Engineer: What is the target?

Analyst: Salmonella uridine phosphorylase, an enzyme of pyrimidine salvage. The site is a pocket of strands and loops, bordered by helices.

Engineer: Here is the target sequence: MQPHIRLNTSMTCAKYALLPGDPGRVDRIARFLDKAKILGQNREFRAACGWYRGVEIVVLSTGIGGPSTAIAIEELRQVGVNTLIRIGSCGALQDSLALGDVIIAHGAVADDGASKTYAPASYPACADPYLTATLIQQAKQMNISAVCGLVRSHDSFYTDREAELDAEWSARGVLGADMETAALMVVGALRGLRTASLLNVVVAHNGCLESSINHYVQQETLCQQGEERQISLALQAIYFDSLQGEQ

And the starting design, a 94-residue minibinder: SEEEIKEIEELLEKMKEVAEEMKEAEDREELTEEFRELFAEFMDKFKKVFGNQAEKKVLWGIFYINPSFSFSDPEDTEDAVDVLETVLNYYKNQ

Predicted complex (target, then binder):
Amino acid sequence: MQPHIRLNTSMTCAKYALLPGDPGRVDRIARFLDKAKILGQNREFRAACGWYRGVEIVVLSTGIGGPSTAIAIEELRQVGVNTLIRIGSCGALQDSLALGDVIIAHGAVADDGASKTYAPASYPACADPYLTATLIQQAKQMNISAVCGLVRSHDSFYTDREAELDAEWSARGVLGADMETAALMVVGALRGLRTASLLNVVVAHNGCLESSINHYVQQETLCQQGEERQISLALQAIYFDSLQGEQ
Amino acid sequence: SEEEIKEIEELLEKMKEVAEEMKEAEDREELTEEFRELFAEFMDKFKKVFGNQAEKKVLWGIFYINPSFSFSDPEDTEDAVDVLETVLNYYKNQ
Repeated sequence: MQPHIRLNTSMTCAKYALLPGDPGRVDRIARFLDKAKILGQNREFRAACGWYRGVEIVVLSTGIGGPSTAIAIEELRQVGVNTLIRIGSCGALQDSLALGDVIIAHGAVADDGASKTYAPASYPACADPYLTATLIQQAKQMNISAVCGLVRSHDSFYTDREAELDAEWSARGVLGADMETAALMVVGALRGLRTASLLNVVVAHNGCLESSINHYVQQETLCQQGEERQISLALQAIYFDSLQGEQ
Repeated sequence: SEEEIKEIEELLEKMKEVAEEMKEAEDREELTEEFRELFAEFMDKFKKVFGNQAEKKVLWGIFYINPSFSFSDPEDTEDAVDVLETVLNYYKNQ
């Protein structure tokens, strides 16, 4: 029994994990699975399991930030998971990204403390290239609005430097910001795991003044649509990835 | 301006009242629409007074923290009011 996620190998045999941050999203993701079962919750770590097109999947919430995410990854590895896809949220850093758009993160700026604890700052936070390519291909076939690029993971909403940091990373082409993707990629790589991150845009970079009120009124619906897109995309990518392993 | 801040504070108090009523309501549909409209009006005025970074702190505190946020959920609207009040107090004391 893993001490934080409260899972063991008798509860699931899944090799694939879906990693939302929020416990409530575990239940919503589980609705997309066959024979879905809630496995329990301990603190921020809520788990479900089920099947998608014959592939067994565990869903586990990571909580907020690198420390909680690192615990989730380490303990999921101990129960046999080797491939992990984050189902997360982000703020956009480019004006071309709208609410509900999906970012496929192939790499991350590791501005979080957990990543820096595990490896030197120069260690690249990179997703698995084959899993990322599968996600890109499936997004195209499903007609999902998705952009592949870099994100930034950080530790603070409330820094006085927020405007400066947003501008700095936006100017360098970074697509969005979250708090967990870099830790997933760094810890995953150090443990020989395959990782990817899908981020739903839930905060626009700079809204159009004319459409600001419409964004606030439509916020809930647009973000829910983006979440459904990321879940469907991740599940299709897992299915096709599982077929590649058979060949 | 002081008057604009007072308007924002009045919207917040109305939102607190609606969120409290939602806890006891048998049918929340009308209250949900009222809260959504008050939220949009608050955010529009708040952004005009305190700027884009203040707006982003609110949106991060509500929608990033709770990506399942629903205007029809009384716990979510109560949490949103708490975020709005916290961020408003931070910026009006700058």

How do they meet?

Analyst: The binder's second helix lies along the target's Ile213 to Glu220, while its third helix and the following loop reach into the pocket. All structures and outcomes here reflect a prediction model's picture of the interface, not bench measurements. Each variant is compared with the template, the best design so far.

Engineer: The binder's Glu55 touches and hydrogen-bonds to the target's Tyr216. What does E55Q do?

Analyst: It is predicted to boost binding and becomes the template. Gln55 turns to the target's Cys208 and hydrogen-bonds to its backbone. An amide can donate a hydrogen bond where a carboxylate cannot, which may suit this loop.

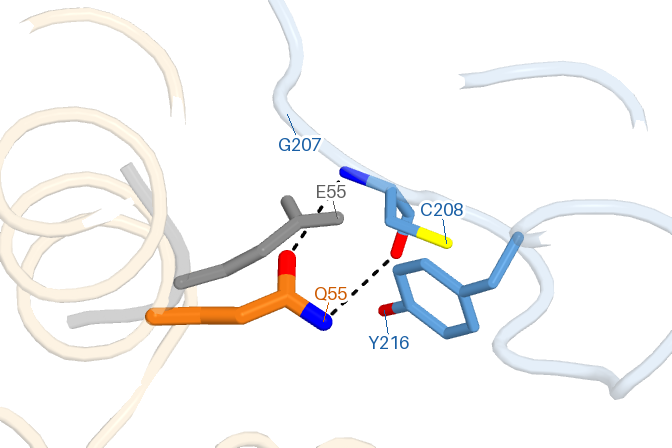
E55Q beside the target's Gly207, Cys208 and Tyr216, with the old side chain gray, the new one orange and target residues blue. Each close-up shows one of several predicted models, with close polar atoms joined by dashes; the text goes by what most predictions agree on, which may be fewer bonds.

Engineer: What about R36Y+E37K+F39D+F63Y? Arg36 forms a salt bridge with the target's Glu220, Glu37 touches its Ile213, and both phenylalanines meet its Tyr216.

Analyst: That variant is far inferior by the score. Tyr36 replaces the salt bridge with a hydrogen bond, Lys37 and Asp39 only graze the target, and Tyr63 leaves Tyr216. Weaker packing around that ring is a plausible cause, but no single swap can be blamed.

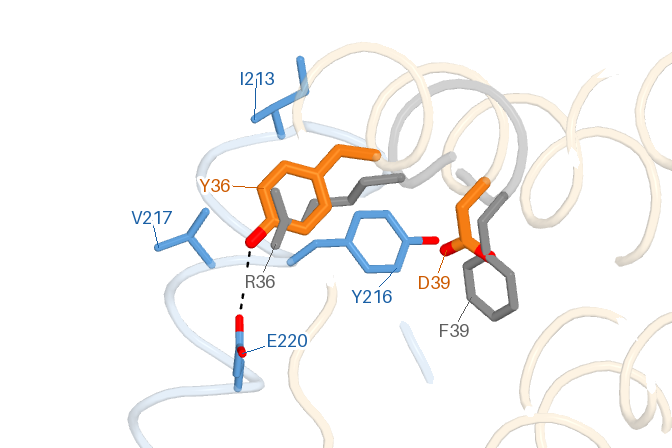
R36Y and F39D with the target's Ile213, Tyr216, Val217 and Glu220.

Engineer: And F39V alone, where Phe39 rests against the target's Tyr216?

Analyst: It is predicted to be harmful. Val39 still reaches Tyr216, but a small branched side chain probably covers it less well, and valine also favors helices less.

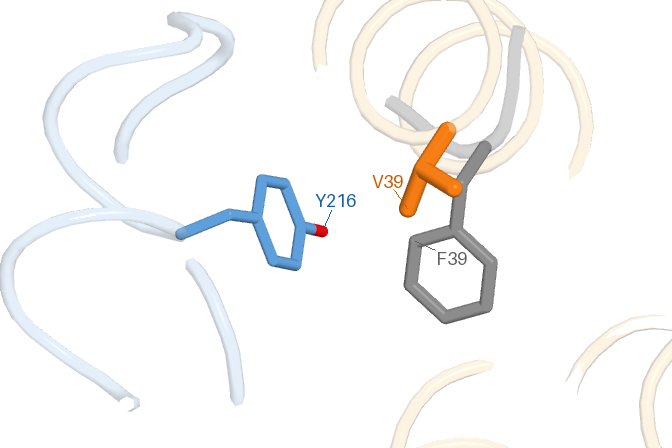
F39V next to the target's Tyr216.

Engineer: The binder's Ile65, in the loop, touches the target's Phe157. How does I65D fare?

Analyst: It is superior by the score and is carried forward. Asp65 lies against the target's Asp22 and Ile64, although Asp22 carries the same charge, so its own contacts don't explain the gain. The binder's Lys56, Lys57 and Phe63 pick up contacts, perhaps because the third helix seats better.

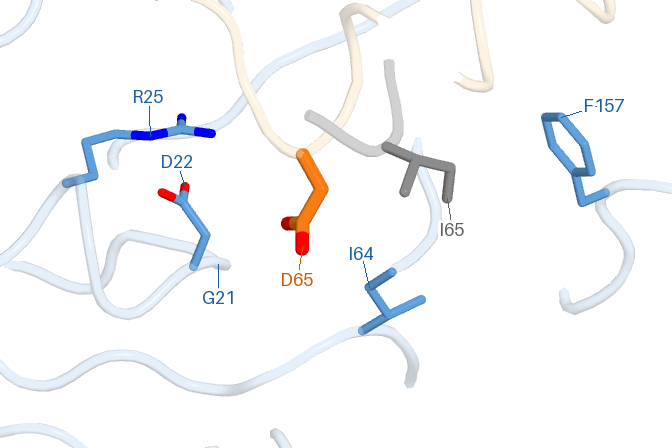
I65D among the target's Gly21, Asp22, Arg25, Ile64 and Phe157.

Engineer: Gln55 hydrogen-bonds to the backbone of the target's Cys208. What happens with Q55L?

Analyst: The swap is predicted to diminish binding. Leu55 meets the target's Leu209 instead and cannot form that bond, while the binder's Phe39 loses Tyr216. Since glutamine beats both glutamate and leucine, a neutral hydrogen-bonding group seems to matter here.

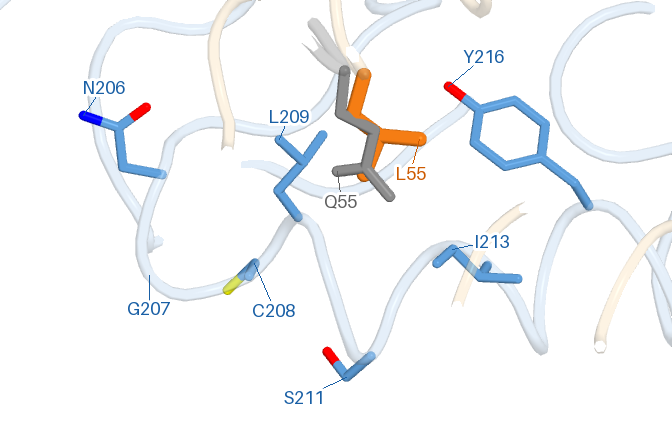
Q55L with the target's Asn206 to Leu209, Ser211, Ile213 and Tyr216.

Engineer: Consider F39Y+Q53E+K56R+F69D. On the target, Phe39 touches Tyr216, Gln53 touches Ala163, Lys56 pairs with Asp166 and bonds to the His205 backbone, and Phe69 skims Glu220 and Gln224.

Analyst: The set is predicted to be very harmful. The binder can no longer be placed reliably, so there are no new contacts to read. Added negative charge near acidic target residues could contribute, but the swaps cannot be separated.

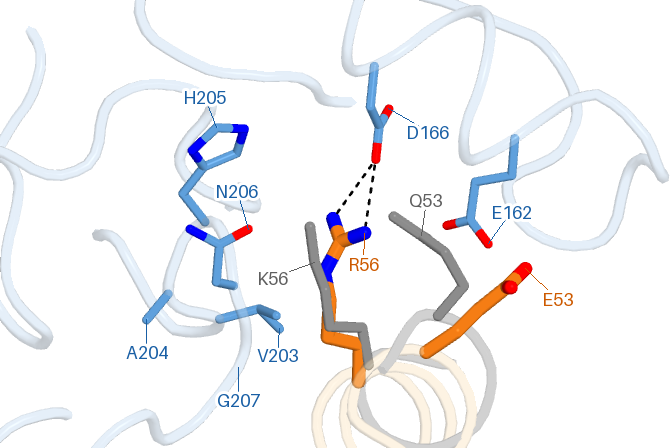
K56R and Q53E with the target's Glu162, Asp166 and Val203 to Gly207.

Engineer: How about E37K+F46L+N52L+E85K? Glu37 touches the target's Ile213 and Asn52 bonds to its Asn206 backbone, while Phe46 and Glu85 make no lasting contact.

Analyst: Together they are predicted to boost binding, and all four enter the template. Lys37 keeps Ile213, Leu52 leans on Asn206, and Leu46 and Lys85 stay off the target. Trading glutamates for lysines may suit a site rich in acidic residues, though no swap earns individual credit.

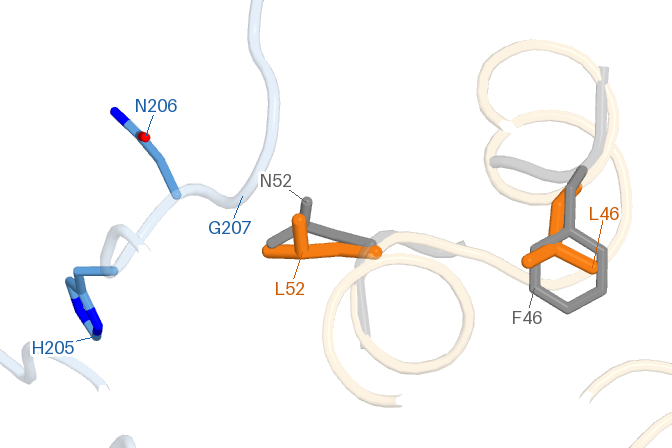
N52L and F46L with the target's His205, Asn206 and Gly207.

Engineer: The binder's Tyr64 sits in the pocket, hydrogen-bonding to the target's Arg86 and Glu180 and touching its Cys90 and Met179. What does Y64K do?

Analyst: It is predicted to be harmless, with no real gain, so the template stays. Lys64 keeps only the backbone bonds to the target's Arg25 and Ser89. The binder's Trp60 now meets Ser89 and Cys90, which may compensate. A well-connected side chain is not necessarily an essential one.

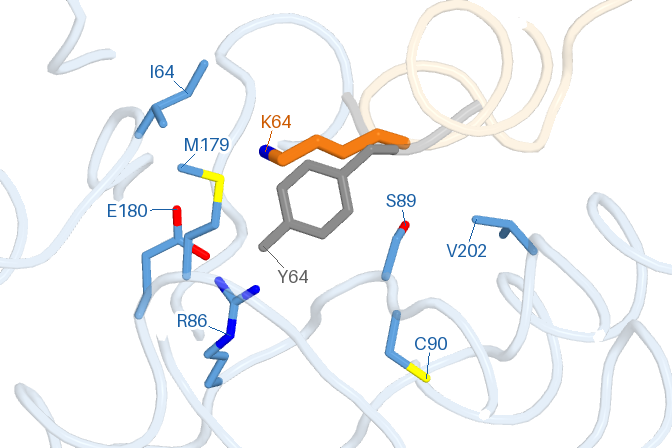
Y64K among the target's Ile64, Arg86, Ser89, Cys90, Met179, Glu180 and Val202.

Engineer: Phe63 nestles against the target's Val202, Gln219 and Cys223. What about F63I?

Analyst: By the score it is far inferior. Ile63 keeps Val202 and Cys223 and trades Gln219 for Tyr216, but the binder shifts, pulling its Phe39 and Ala40 off Tyr216. The flat ring probably sets the binding position in a way a branched side chain cannot.

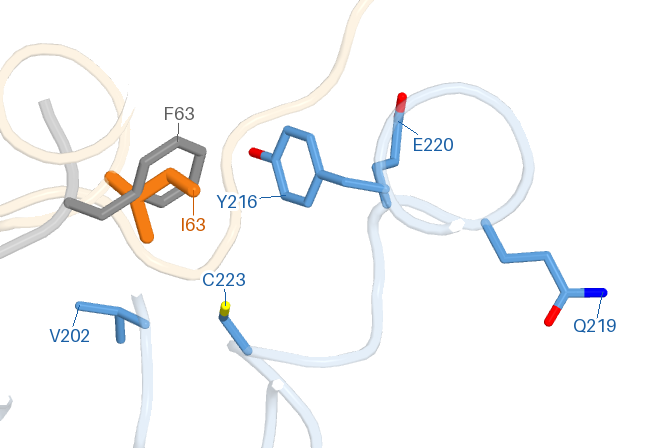
F63I with the target's Val202, Tyr216, Gln219, Glu220 and Cys223.

Engineer: Take L52A+F63P+F71L+Y90R. On the target, Leu52 touches Asn206, Phe63 sits by Val202, Phe71 meets Tyr216, and Tyr90 hydrogen-bonds to Asp160 and the Tyr158 backbone.

Analyst: This is predicted to diminish binding sharply. The binder moves, Pro63 has no stable contact, Ala52 and Leu71 only brush the target, and Arg90 touches Tyr158 without those bonds. Proline may disturb the third helix as well as removing the ring, but the other swaps could share the blame.

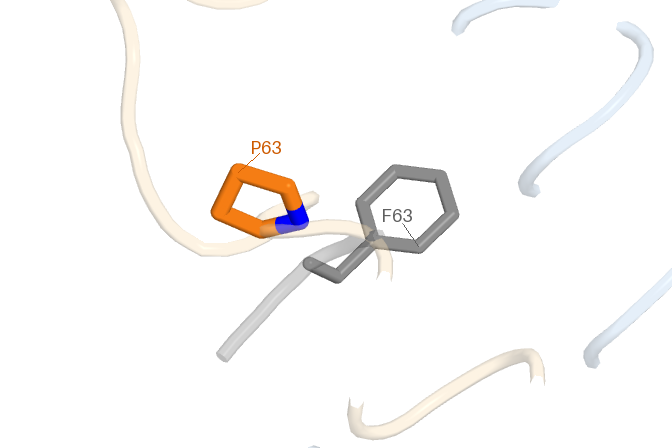
F63P, with the old binder laid onto the new pose and no target residue close enough to draw.

Engineer: Lys47 only grazes the target's Asn206 and Cys208. What does K47R change?

Analyst: It is about level by the score and is not kept. Arg47 hydrogen-bonds to both backbones and touches the target's Leu209. Such bonds may gain little once the cost of displacing water and fixing a flexible side chain is paid.

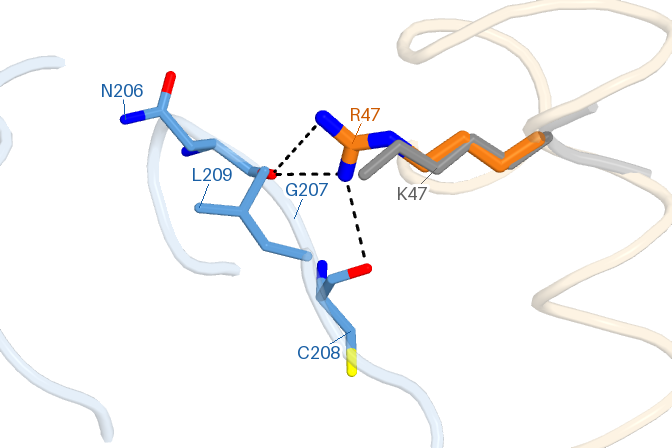
K47R beside the target's Asn206, Gly207, Cys208 and Leu209.

Engineer: And Q53E+F63Y+Y64K+D65N? On the target, Gln53 touches Glu162 and Ala163, Phe63 meets Val202, Gln219 and Cys223, Tyr64 bonds to Arg86 and Glu180, and Asp65 lies by Asp22 and Ile64.

Analyst: The combination is predicted to be harmful. Tyr63 keeps the same partners, Asn65 retains Asp22, and Lys64 pairs with Glu180 but nears the positive Arg86. Glu53 brings negative charge close to the target's Glu162 and Asp166. That repulsion is a reasonable, unproven suspect; only Y64K has been seen alone, and it made little difference.

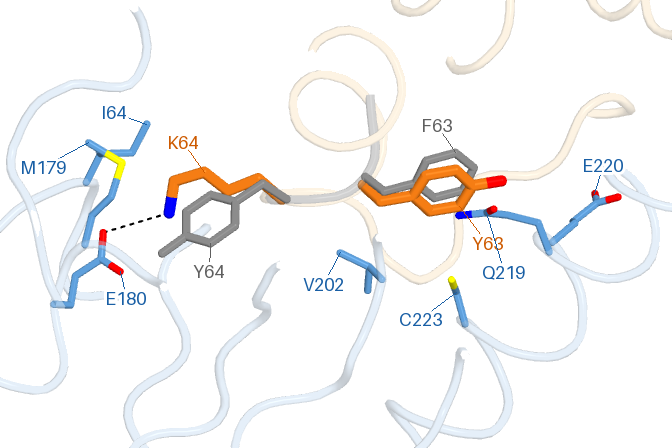
Y64K and F63Y with the target's Ile64, Met179, Glu180, Val202, Gln219, Glu220 and Cys223.

Engineer: What about E33R+L52V+K57D+F71R? On the target, Glu33 skims Ile213, Leu52 touches Asn206, Lys57 lies against Phe157 and Tyr158 and pairs with Glu162, and Phe71 meets Tyr216.

Analyst: It comes out far inferior by the score. Arg33 has no lasting contact, Val52 and Asp57 hardly reach the target, and Arg71 leaves Tyr216 for a salt bridge with Glu220. That bridge apparently cannot offset the lost packing and the charge reversal near Glu162, though the individual costs are unknown.

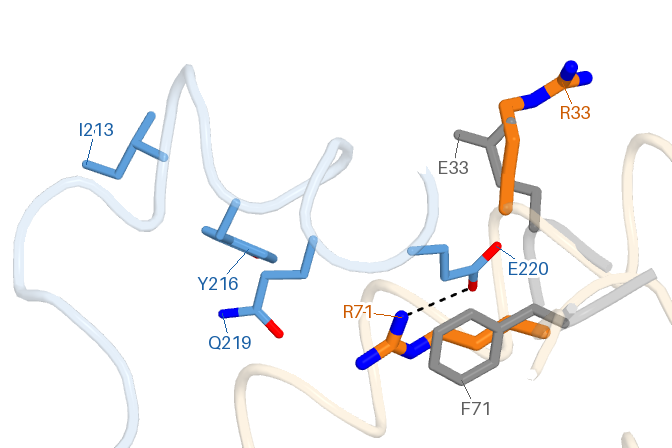
F71R and E33R with the target's Ile213, Tyr216, Gln219 and Glu220.

Engineer: Val87, on the binder's fourth helix, just brushes the target's Tyr158. How does V87I do?

Analyst: It is predicted to be harmless but no better, leaving the template unchanged. Ile87 reaches the target's Phe157 and Tyr158, but one extra carbon probably buries too little surface to matter.

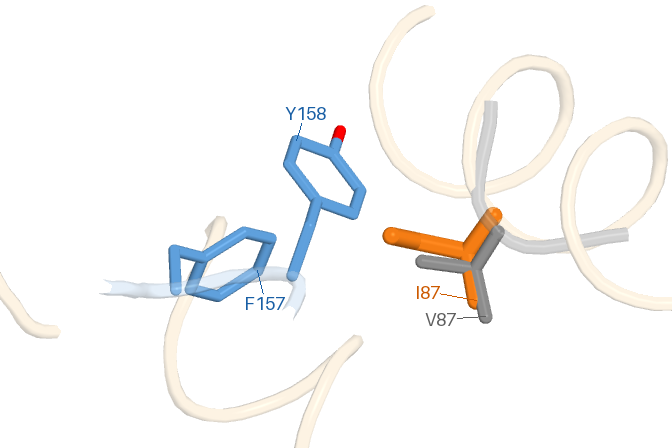
V87I next to the target's Phe157 and Tyr158.

Engineer: Met43 lies against the target's Tyr216. What does M43W do?

Analyst: The swap is predicted to diminish binding greatly. Trp43 meets the target's Leu209 and Ile213 instead, and the binder's Phe39 and Ala40 also lose Tyr216. The rigid indole is probably too bulky for a space that flexible methionine fits.

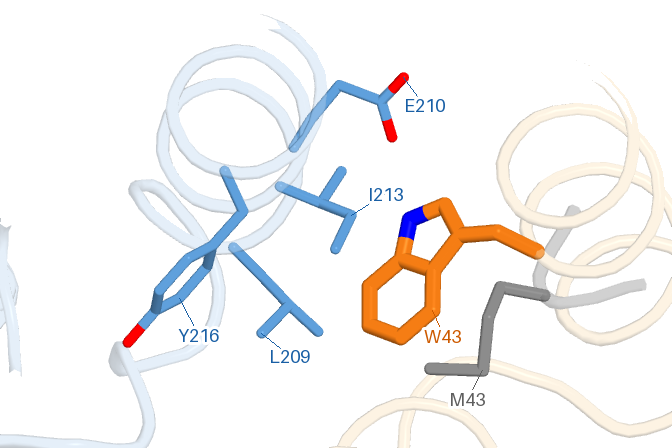
M43W with the target's Leu209, Glu210, Ile213 and Tyr216.

Engineer: Which design is best overall?

Analyst: The template carrying E37K+F46L+N52L+E55Q+I65D+E85K. It is far superior to the start by the score, and its predicted interface is confident.

Its sequence is: SEEEIKEIEELLEKMKEVAEEMKEAEDREELTEEFRKLFAEFMDKLKKVFGLQAQKKVLWGIFYDNPSFSFSDPEDTEDAVDVLKTVLNYYKNQ

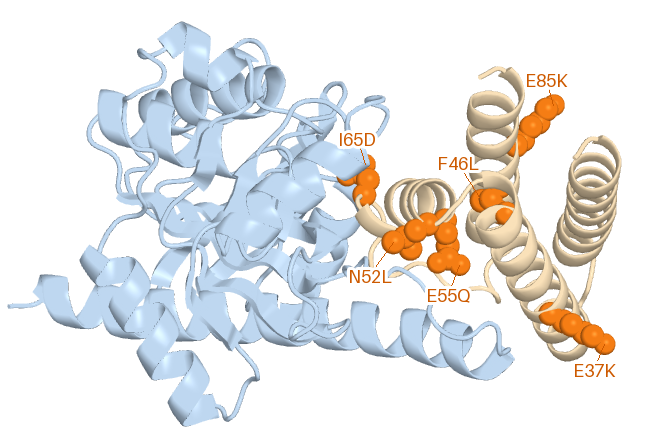
The whole final complex, with the target pale blue, the binder pale orange and side chains that differ from the start as orange spheres.

Engineer: So what does this target want from a binder?

Analyst: The predictions favor hydrophobic cover for the target's Tyr216, with the binder's Phe39 and flexible Met43, joined by Ala40 and Phe71. They favor phenylalanine at binder position 63, against the target's Val202 and Cys223, and a neutral amide at 55 for its Cys208 backbone. Asp65 is preferred to isoleucine, for unclear reasons.

The binder's Arg36, Lys56 and Lys57 complement the target's Glu220, Asp166 and Glu162, and its Trp60 occupies the pocket by Phe157 and Val203, though none is varied alone. Binder positions 47, 64 and 87 tolerate the swaps tried.

The predictions argue against shrinking the binder's Phe39 or Phe63, adding bulk at 43, or putting leucine at 55. Less certainly, they discourage acidic side chains at 53 and 57, facing the target's Glu162.